# Shaping a minibinder against a thioesterase domain-containing protein

A proline in a loop of the target draws together both ends of the starting binder. Its backbone forms a hydrogen bond with the binder's first residue, while side chains from the first and last helices gather around it. The target is a thioesterase domain-containing protein from the Microgenomates group, and its partner is a helical minibinder of 94 residues. All structures and changes in binding described here are computed, and none is measured.

Target sequence: MISICHSRTLAENWQISQNLAMLLELSPMSSIKERLAELEQKELLVESTEKYTIETNIDPYGQHLHHTGSLKLFEKVRTHIFEEHGMPAKMMAEEHGLWGFVYEISVRYSGQIAKGAEVEVTSRIFLSRPALLSFHQTINIDGQDLVEAIVGVALVNRDGKPVIIPDWILNNLRPPESS

Starting binder sequence: NNREIIAVIIKKIKKVSPKKGKKLAKAYKDALKELEEEEEDEEEAEELELEAMKKLLKMMVDAAMEMKSEGVPKAVIRDIAGDLQFLNIMLNLQ

The proline is target Pro162. Beside it lies a strand surface bearing Phe101, Tyr103 and Ala154. The target also offers a helical patch of Ile16, Leu20, Leu23 and Leu24, and charged residues including Glu25, Glu38, Lys42 and Arg129. Binder helix 4 spans both nonpolar surfaces, helix 3 helps cover the helical patch, and helix 1 meets the proline loop.

Each mutant is made from and compared with the baseline, the best design so far. Its replacements carry forward only if it becomes the new baseline.

## The helical patch and the proline loop

L84N changes a helix 4 leucine that rests against target Leu20. The replacement is predicted to weaken binding greatly, and the mutant cannot be placed on the target with confidence. Asparagine is close to leucine in size but polar, so it probably pays for shedding water beside a leucine side chain that offers no hydrogen bond in return.

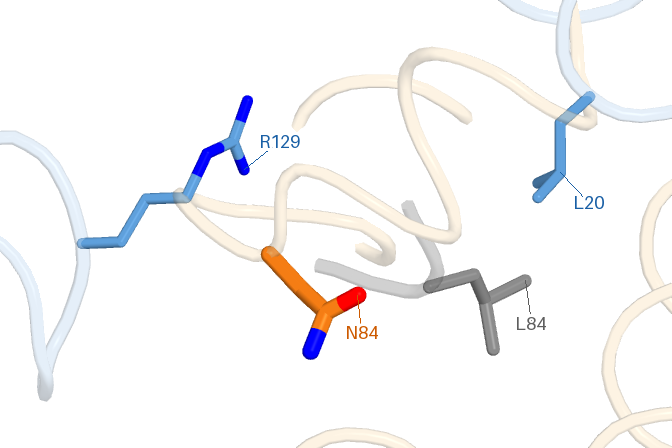
L84N laid onto the earlier design's pose, with the old side chain gray, the new one orange, and target Leu20 and Arg129 blue. In every panel, a dashed line is a polar contact in that particular model; the discussion ignores those that don't recur across predictions.

N1S+K54R alters binder Asn1, whose backbone bonds to that of target Pro162, and Lys54 in helix 3, which has no lasting target contact. The modelled interaction gets stronger, and this mutant becomes the baseline. Ser1 keeps the backbone bond, which needs no particular side chain, while Arg54 now lies against target Arg8. That added contact may help, but the effects of the two replacements cannot be separated.

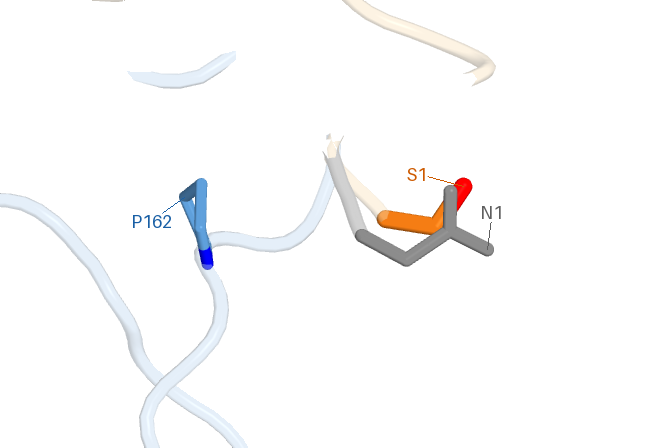
N1S beside target Pro162.

E4D+D83Q shortens binder Glu4, which leans on target Ile164, and neutralizes Asp83 in helix 4, which forms a salt bridge with target Arg129. Predicted binding falls sharply, and no reliable pose emerges. Glutamine can form hydrogen bonds but cannot balance an arginine's charge, making the salt bridge a plausible loss, although this mutant alone cannot assign the blame.

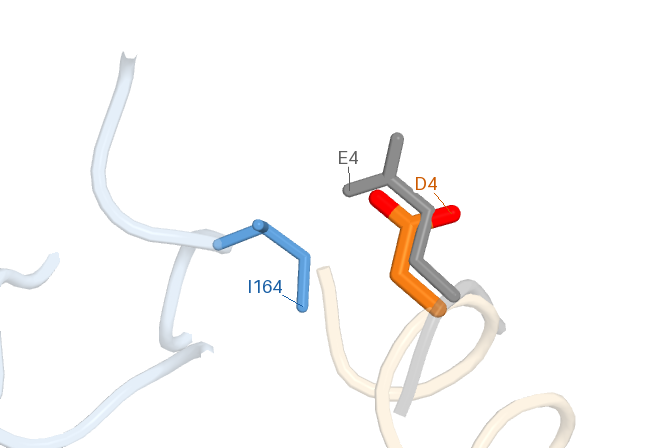
E4D next to target Ile164.

## Along helices 3 and 4

In L48Y+G82M, the helix 3 leucine has no steady partner on the target, while the helix 4 glycine just grazes target Leu24, Tyr103 and Arg129. The pair is predicted to weaken binding, and the mutant's position is uncertain. Glycine may let helix 4 approach more closely than methionine allows, though an effect of binder Tyr48 is also possible.

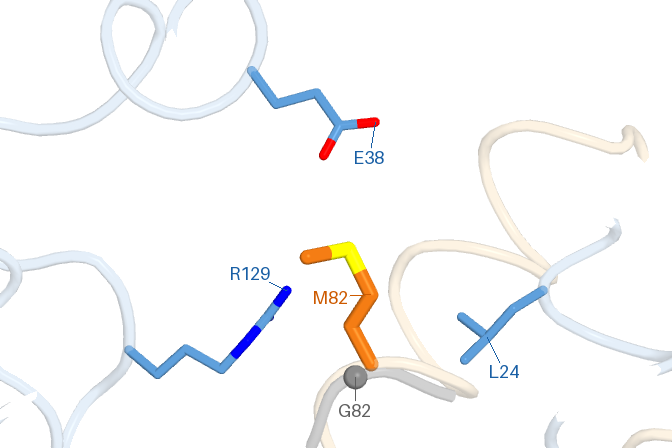
G82M with target Leu24, Glu38 and Arg129.

M90L replaces a methionine near the end of helix 4 that contacts target Phe101 and Pro162. The modelled interaction becomes much weaker, with no dependable placement of the binder. Both side chains are hydrophobic, so shape is the likely issue: leucine branches earlier and may not reach far enough across this surface.

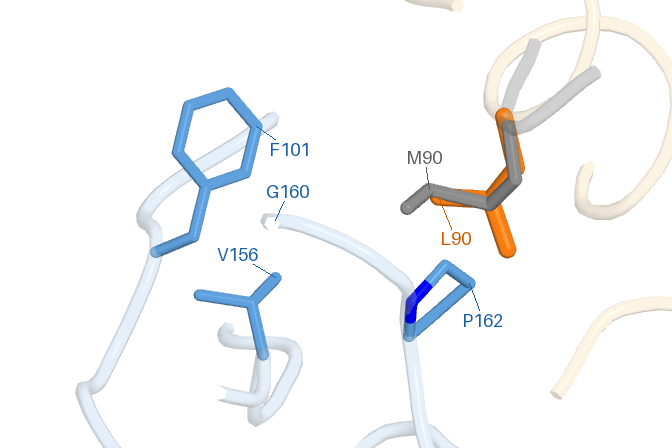
M90L among target Phe101, Val156, Gly160 and Pro162.

L35W+V61M enlarges Leu35 in binder helix 2, which makes no consistent target contact, and Val61 in helix 3, which sits on target Leu20. A large loss of binding is predicted, and the complex is too uncertain to read contacts from. Methionine might crowd a spot that suits compact valine, or tryptophan might disturb the binder's own fold.

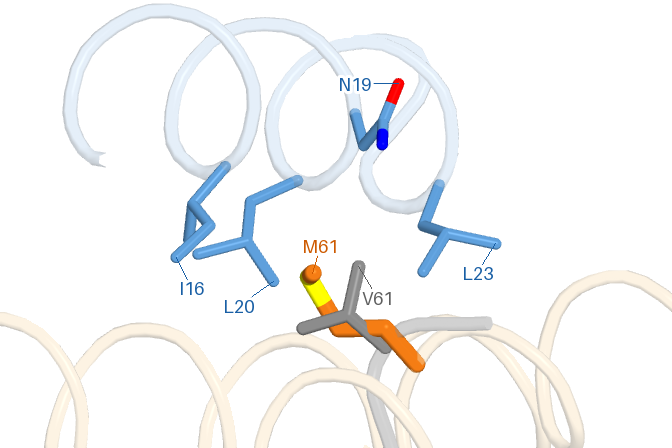
V61M with target Ile16, Asn19, Leu20 and Leu23.

E38W+G82Y+D83Y puts aromatic rings at three binder positions. The binder's own Glu38 lies in a loop without steady target contact, Gly82 skims target Leu24, Tyr103 and Arg129, and Asp83 pairs with that arginine. The combination is predicted to weaken binding severely and yields no trustworthy pose. Crowding at position 82 and the missing charge at 83 are both reasonable explanations.

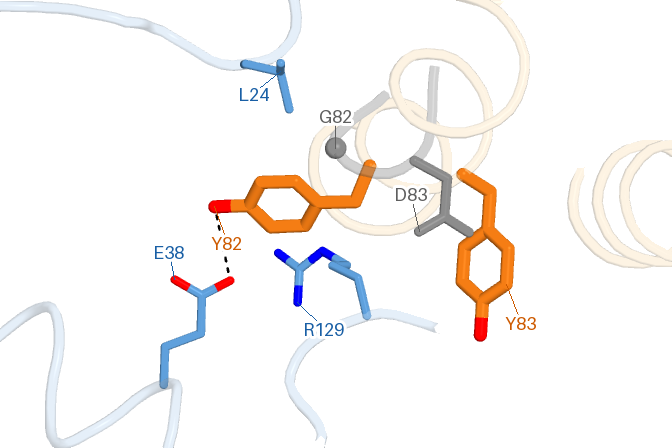
G82Y+D83Y near target Leu24, Glu38 and Arg129.

R54E+K58F+I77W changes binder residues that touch target Arg8, Ile16 and Leu23, respectively. The modelled interaction gets weaker. Glu54 only brushes target Thr9, Asn13 and Ile16, Phe58 contacts target Gln15 and Ile16, and Trp77 stays on target Leu23.

Elsewhere, binder Arg78 gains contact with target Leu24, but Lys68 loses its hydrogen bond to the backbone of target Met22. Binder Lys74 and Leu84 also lose their packing against target Glu25 and Leu20. These scattered losses suggest that the replacements together shift how the helices sit.

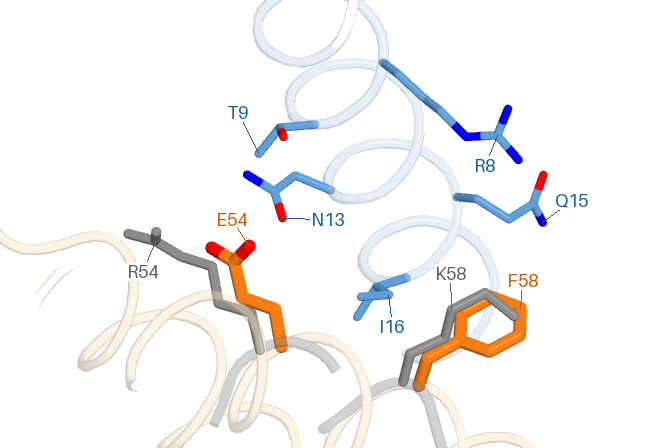
R54E+K58F with target Arg8, Thr9, Asn13, Gln15 and Ile16.

G82D places an acid at the binder glycine that lightly touches target Leu24, Tyr103 and Arg129. Binding is predicted to be far weaker, and no clear docking arrangement remains. A nearby arginine does not guarantee a useful salt bridge. Since methionine and tyrosine here also appear in mutants with weaker predicted binding, lack of room is the simplest shared explanation.

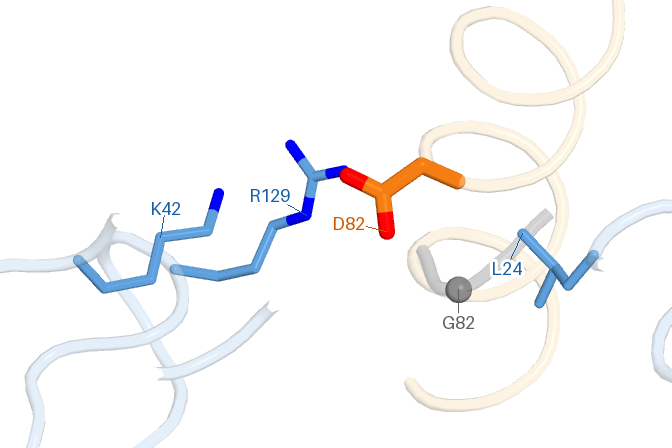
G82D beside target Leu24, Lys42 and Arg129.

## The strand surface and its neighbours

E4D+M90F changes binder Glu4, which contacts target Ile164, and Met90, which lies against target Phe101 and Pro162. The pair is predicted to strengthen binding, and both replacements enter the baseline. Phe90 keeps the methionine's partners and adds target Ala154 and Val156, Asp4 scarcely reaches target Ile164, and binder Gln94 gains a hydrogen bond to target Lys161.

A broad ring plausibly covers this nonpolar surface more fully, although neither replacement is tested alone. Because E4D is tolerated here, D83Q becomes the likelier cause of the earlier E4D+D83Q result.

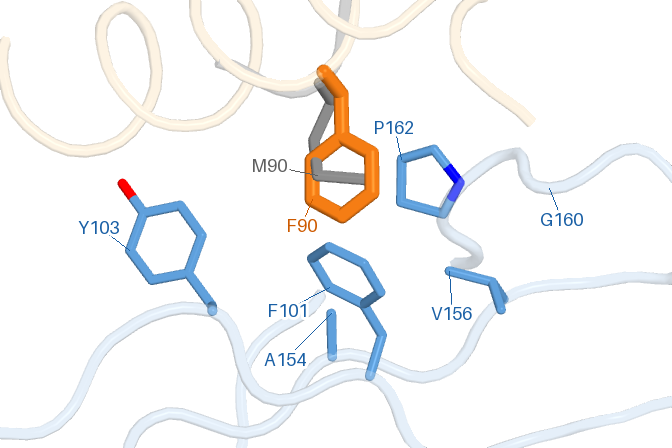
M90F with target Phe101, Tyr103, Ala154, Val156, Gly160 and Pro162.

V8A+F86W+N92T involves binder Val8, in marginal contact with target Pro130 and Ile164, and Asn92, which has no regular partner. It also changes Phe86, nestled among target Tyr103, Ala131, Leu132, Ala154 and Pro162. The modelled interaction weakens greatly, leaving the pose unresolved. Tryptophan may be too large for the hollow that holds phenylalanine, though the other replacements could contribute.

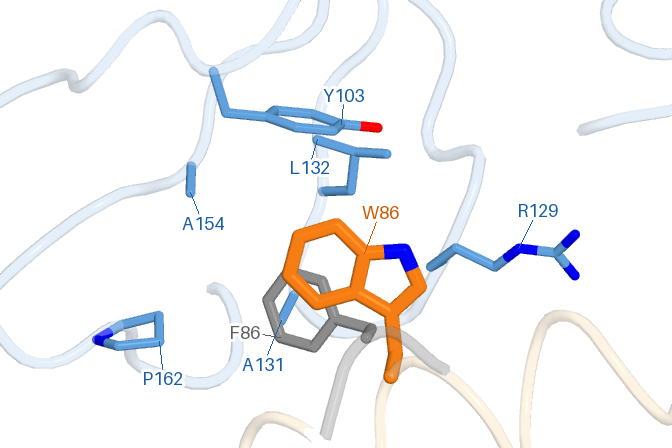
F86W among target Tyr103, Arg129, Ala131, Leu132, Ala154 and Pro162.

D4N+K68Q+Q85N alters binder Asp4, at the edge of target Ile164, Lys68, against target Leu23, and Gln85, across target Leu20 and Leu24. This set is predicted to weaken binding. Asn4 and Gln68 keep similar contacts, but the shorter Asn85 reaches only target Leu24.

Binder Val8, Glu49 and Arg54 gain interactions with target Ile164, Lys161 and Asn13, respectively. Against that, Ser1 loses its backbone bond to target Pro162, and binder Glu46 and Asp79 lose salt bridges to target Lys161 and Lys42. The losses apparently outweigh the gains, but they cannot be traced to one replacement.

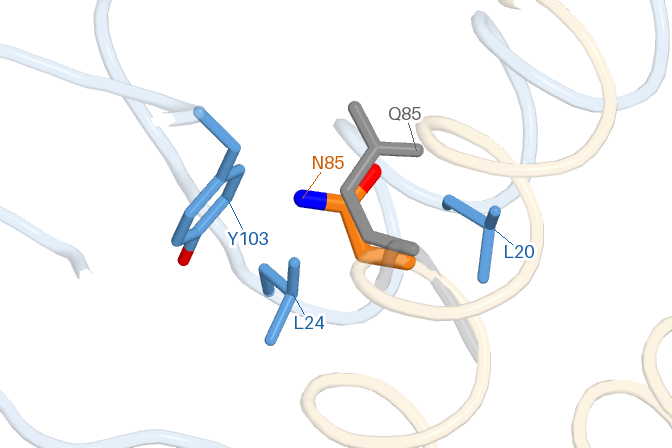
Q85N with target Leu20, Leu24 and Tyr103.

N2F replaces an asparagine at the start of helix 1 that only just meets target Lys161 and Pro162. The modelled interaction gets stronger, and Phe2 joins the baseline. Its ring packs against both residues. Binder Ile5 also regains contact with target Ala131 and Pro162, and Lys58 reaches target Glu12. A proline ring and the hydrocarbon stem of lysine are good partners for an aromatic face, which probably helps seat helix 1.

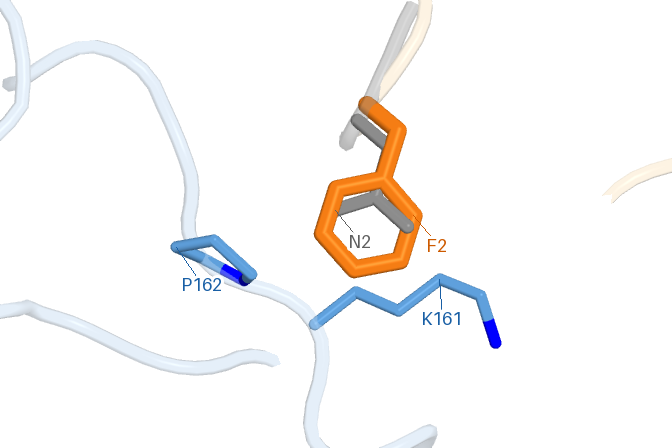
N2F beside target Lys161 and Pro162.

Q85Y+F86M+F90V reworks helix 4. Gln85 touches target Leu20 and Leu24, Phe86 fills the hollow by target Ala131 and Leu132, and Phe90 covers target Phe101, Tyr103, Ala154, Val156 and Pro162. Predicted binding drops steeply, and the binder has no convincing placement. Removing both phenylalanines likely leaves the strand surface poorly filled, while Tyr85 could add crowding of its own.

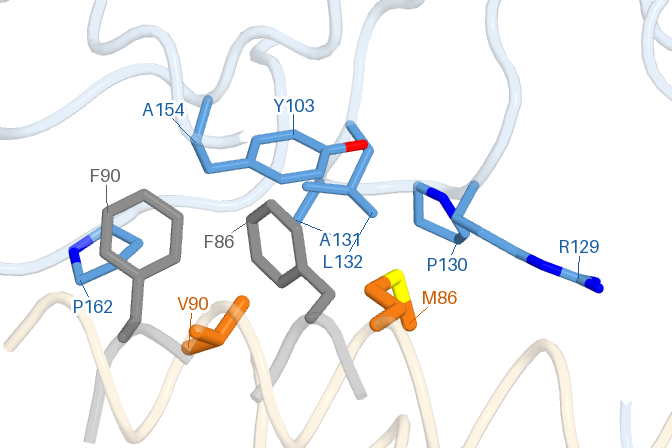
F86M+F90V with target Tyr103, Arg129, Pro130, Ala131, Leu132, Ala154 and Pro162.

## Polar edges and the aromatic centre

K74R+I77V+I89D changes binder Lys74, which forms a salt bridge with target Glu25, and the isoleucines resting on target Leu23 and Tyr103. Together they are predicted to strengthen binding, giving a new baseline. Arg74 preserves the salt bridge, Val77 still touches target Leu23, and Asp89 adds a hydrogen bond to target Tyr103 while remaining against it. Binder Arg78 also picks up contact with target Leu24.

Tyrosine has a hydroxyl as well as a ring, so a polar neighbour can suit it. That may explain some of the gain, but the credit belongs to the set.

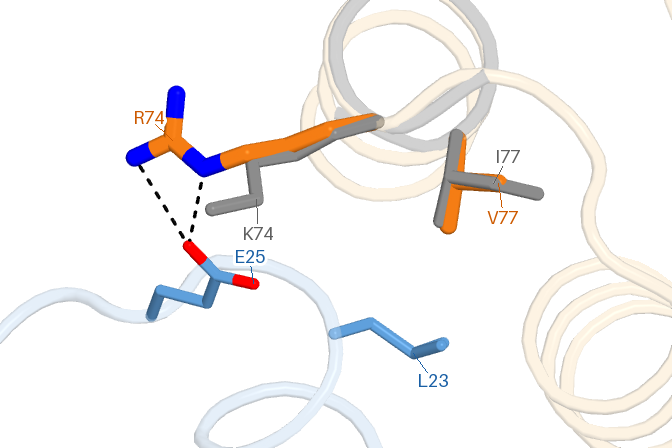
K74R+I77V near target Leu23 and Glu25.

K68L+F86S+F90L replaces binder Lys68, which touches target Leu23 and bonds to the backbone of target Met22, along with both phenylalanines on the strand surface. The modelled interaction is much weaker, and its geometry is unreliable. A leucine side chain cannot supply the lysine's hydrogen bond, and the smaller residues at 86 and 90 probably leave nonpolar surface uncovered.

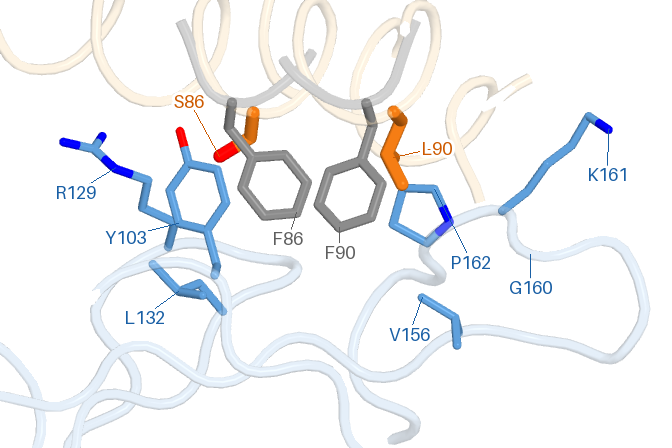
F86S+F90L laid onto the earlier design's pose, with target Tyr103, Arg129, Leu132, Val156, Gly160, Lys161 and Pro162.

R78F+F86R+F90I changes the same phenylalanines and binder Arg78, which pairs with target Glu38 and both packs against target Leu24 and bonds to its backbone. This mutant is predicted to weaken binding greatly, with no credible pose to inspect. Likely costs include the lost polar interactions at 78, a charge in the nonpolar hollow at 86, and shorter reach at 90.

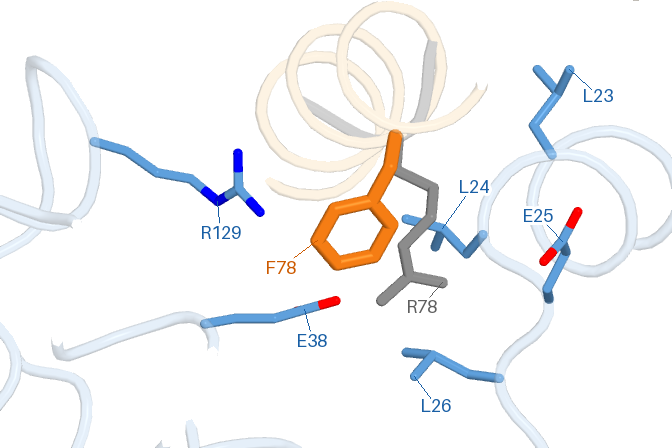
R78F laid onto the earlier design's pose, with target Leu23, Leu24, Glu25, Leu26, Glu38 and Arg129.

## The whole interface

The best design overall carries N1S+N2F+E4D+K54R+K74R+I77V+I89D+M90F. Its predicted binding is much stronger than that of the starting binder, and its interface is modelled with confidence.

Final binder sequence: SFRDIIAVIIKKIKKVSPKKGKKLAKAYKDALKELEEEEEDEEEAEELELEAMRKLLKMMVDAAMEMKSEGVPRAVVRDIAGDLQFLNDFLNLQ

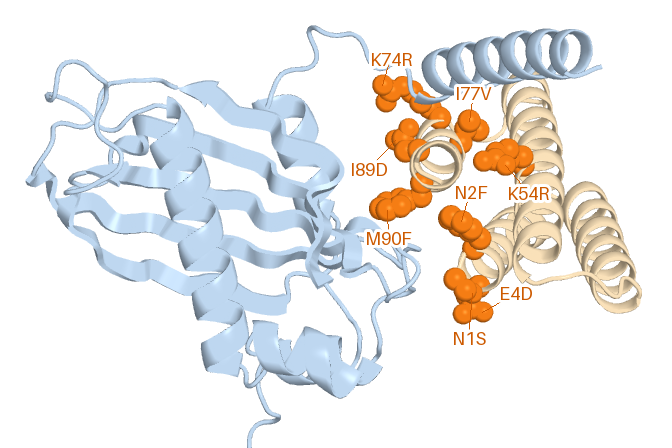
The final complex, with the target pale blue, the binder pale orange, and side chains that differ from the start as orange spheres.

The predictions favor phenylalanines at binder positions 86 and 90 over the target's strand surface, and another at position 2 against the Pro162 loop. On the helical patch, they favor modest nonpolar side chains such as binder Val61 and Val77, together with the reach of Gln85. Leucine is preferred to asparagine at 84, although the final contacts do not explain why.

Around this centre, the favored design matches polar partners. Binder Arg74 and Arg78 face target Glu25 and Glu38, binder Asp79 and Asp83 face target Arg129, and binder Asp89 bonds to target Tyr103.

The predictions argue against adding a side chain at binder Gly82, removing the charge at 83, exchanging Phe86, or putting a branched aliphatic residue at 90. Of these cautions, those for positions 82 and 90 have support from single replacements, while the others are inferred from combined mutants.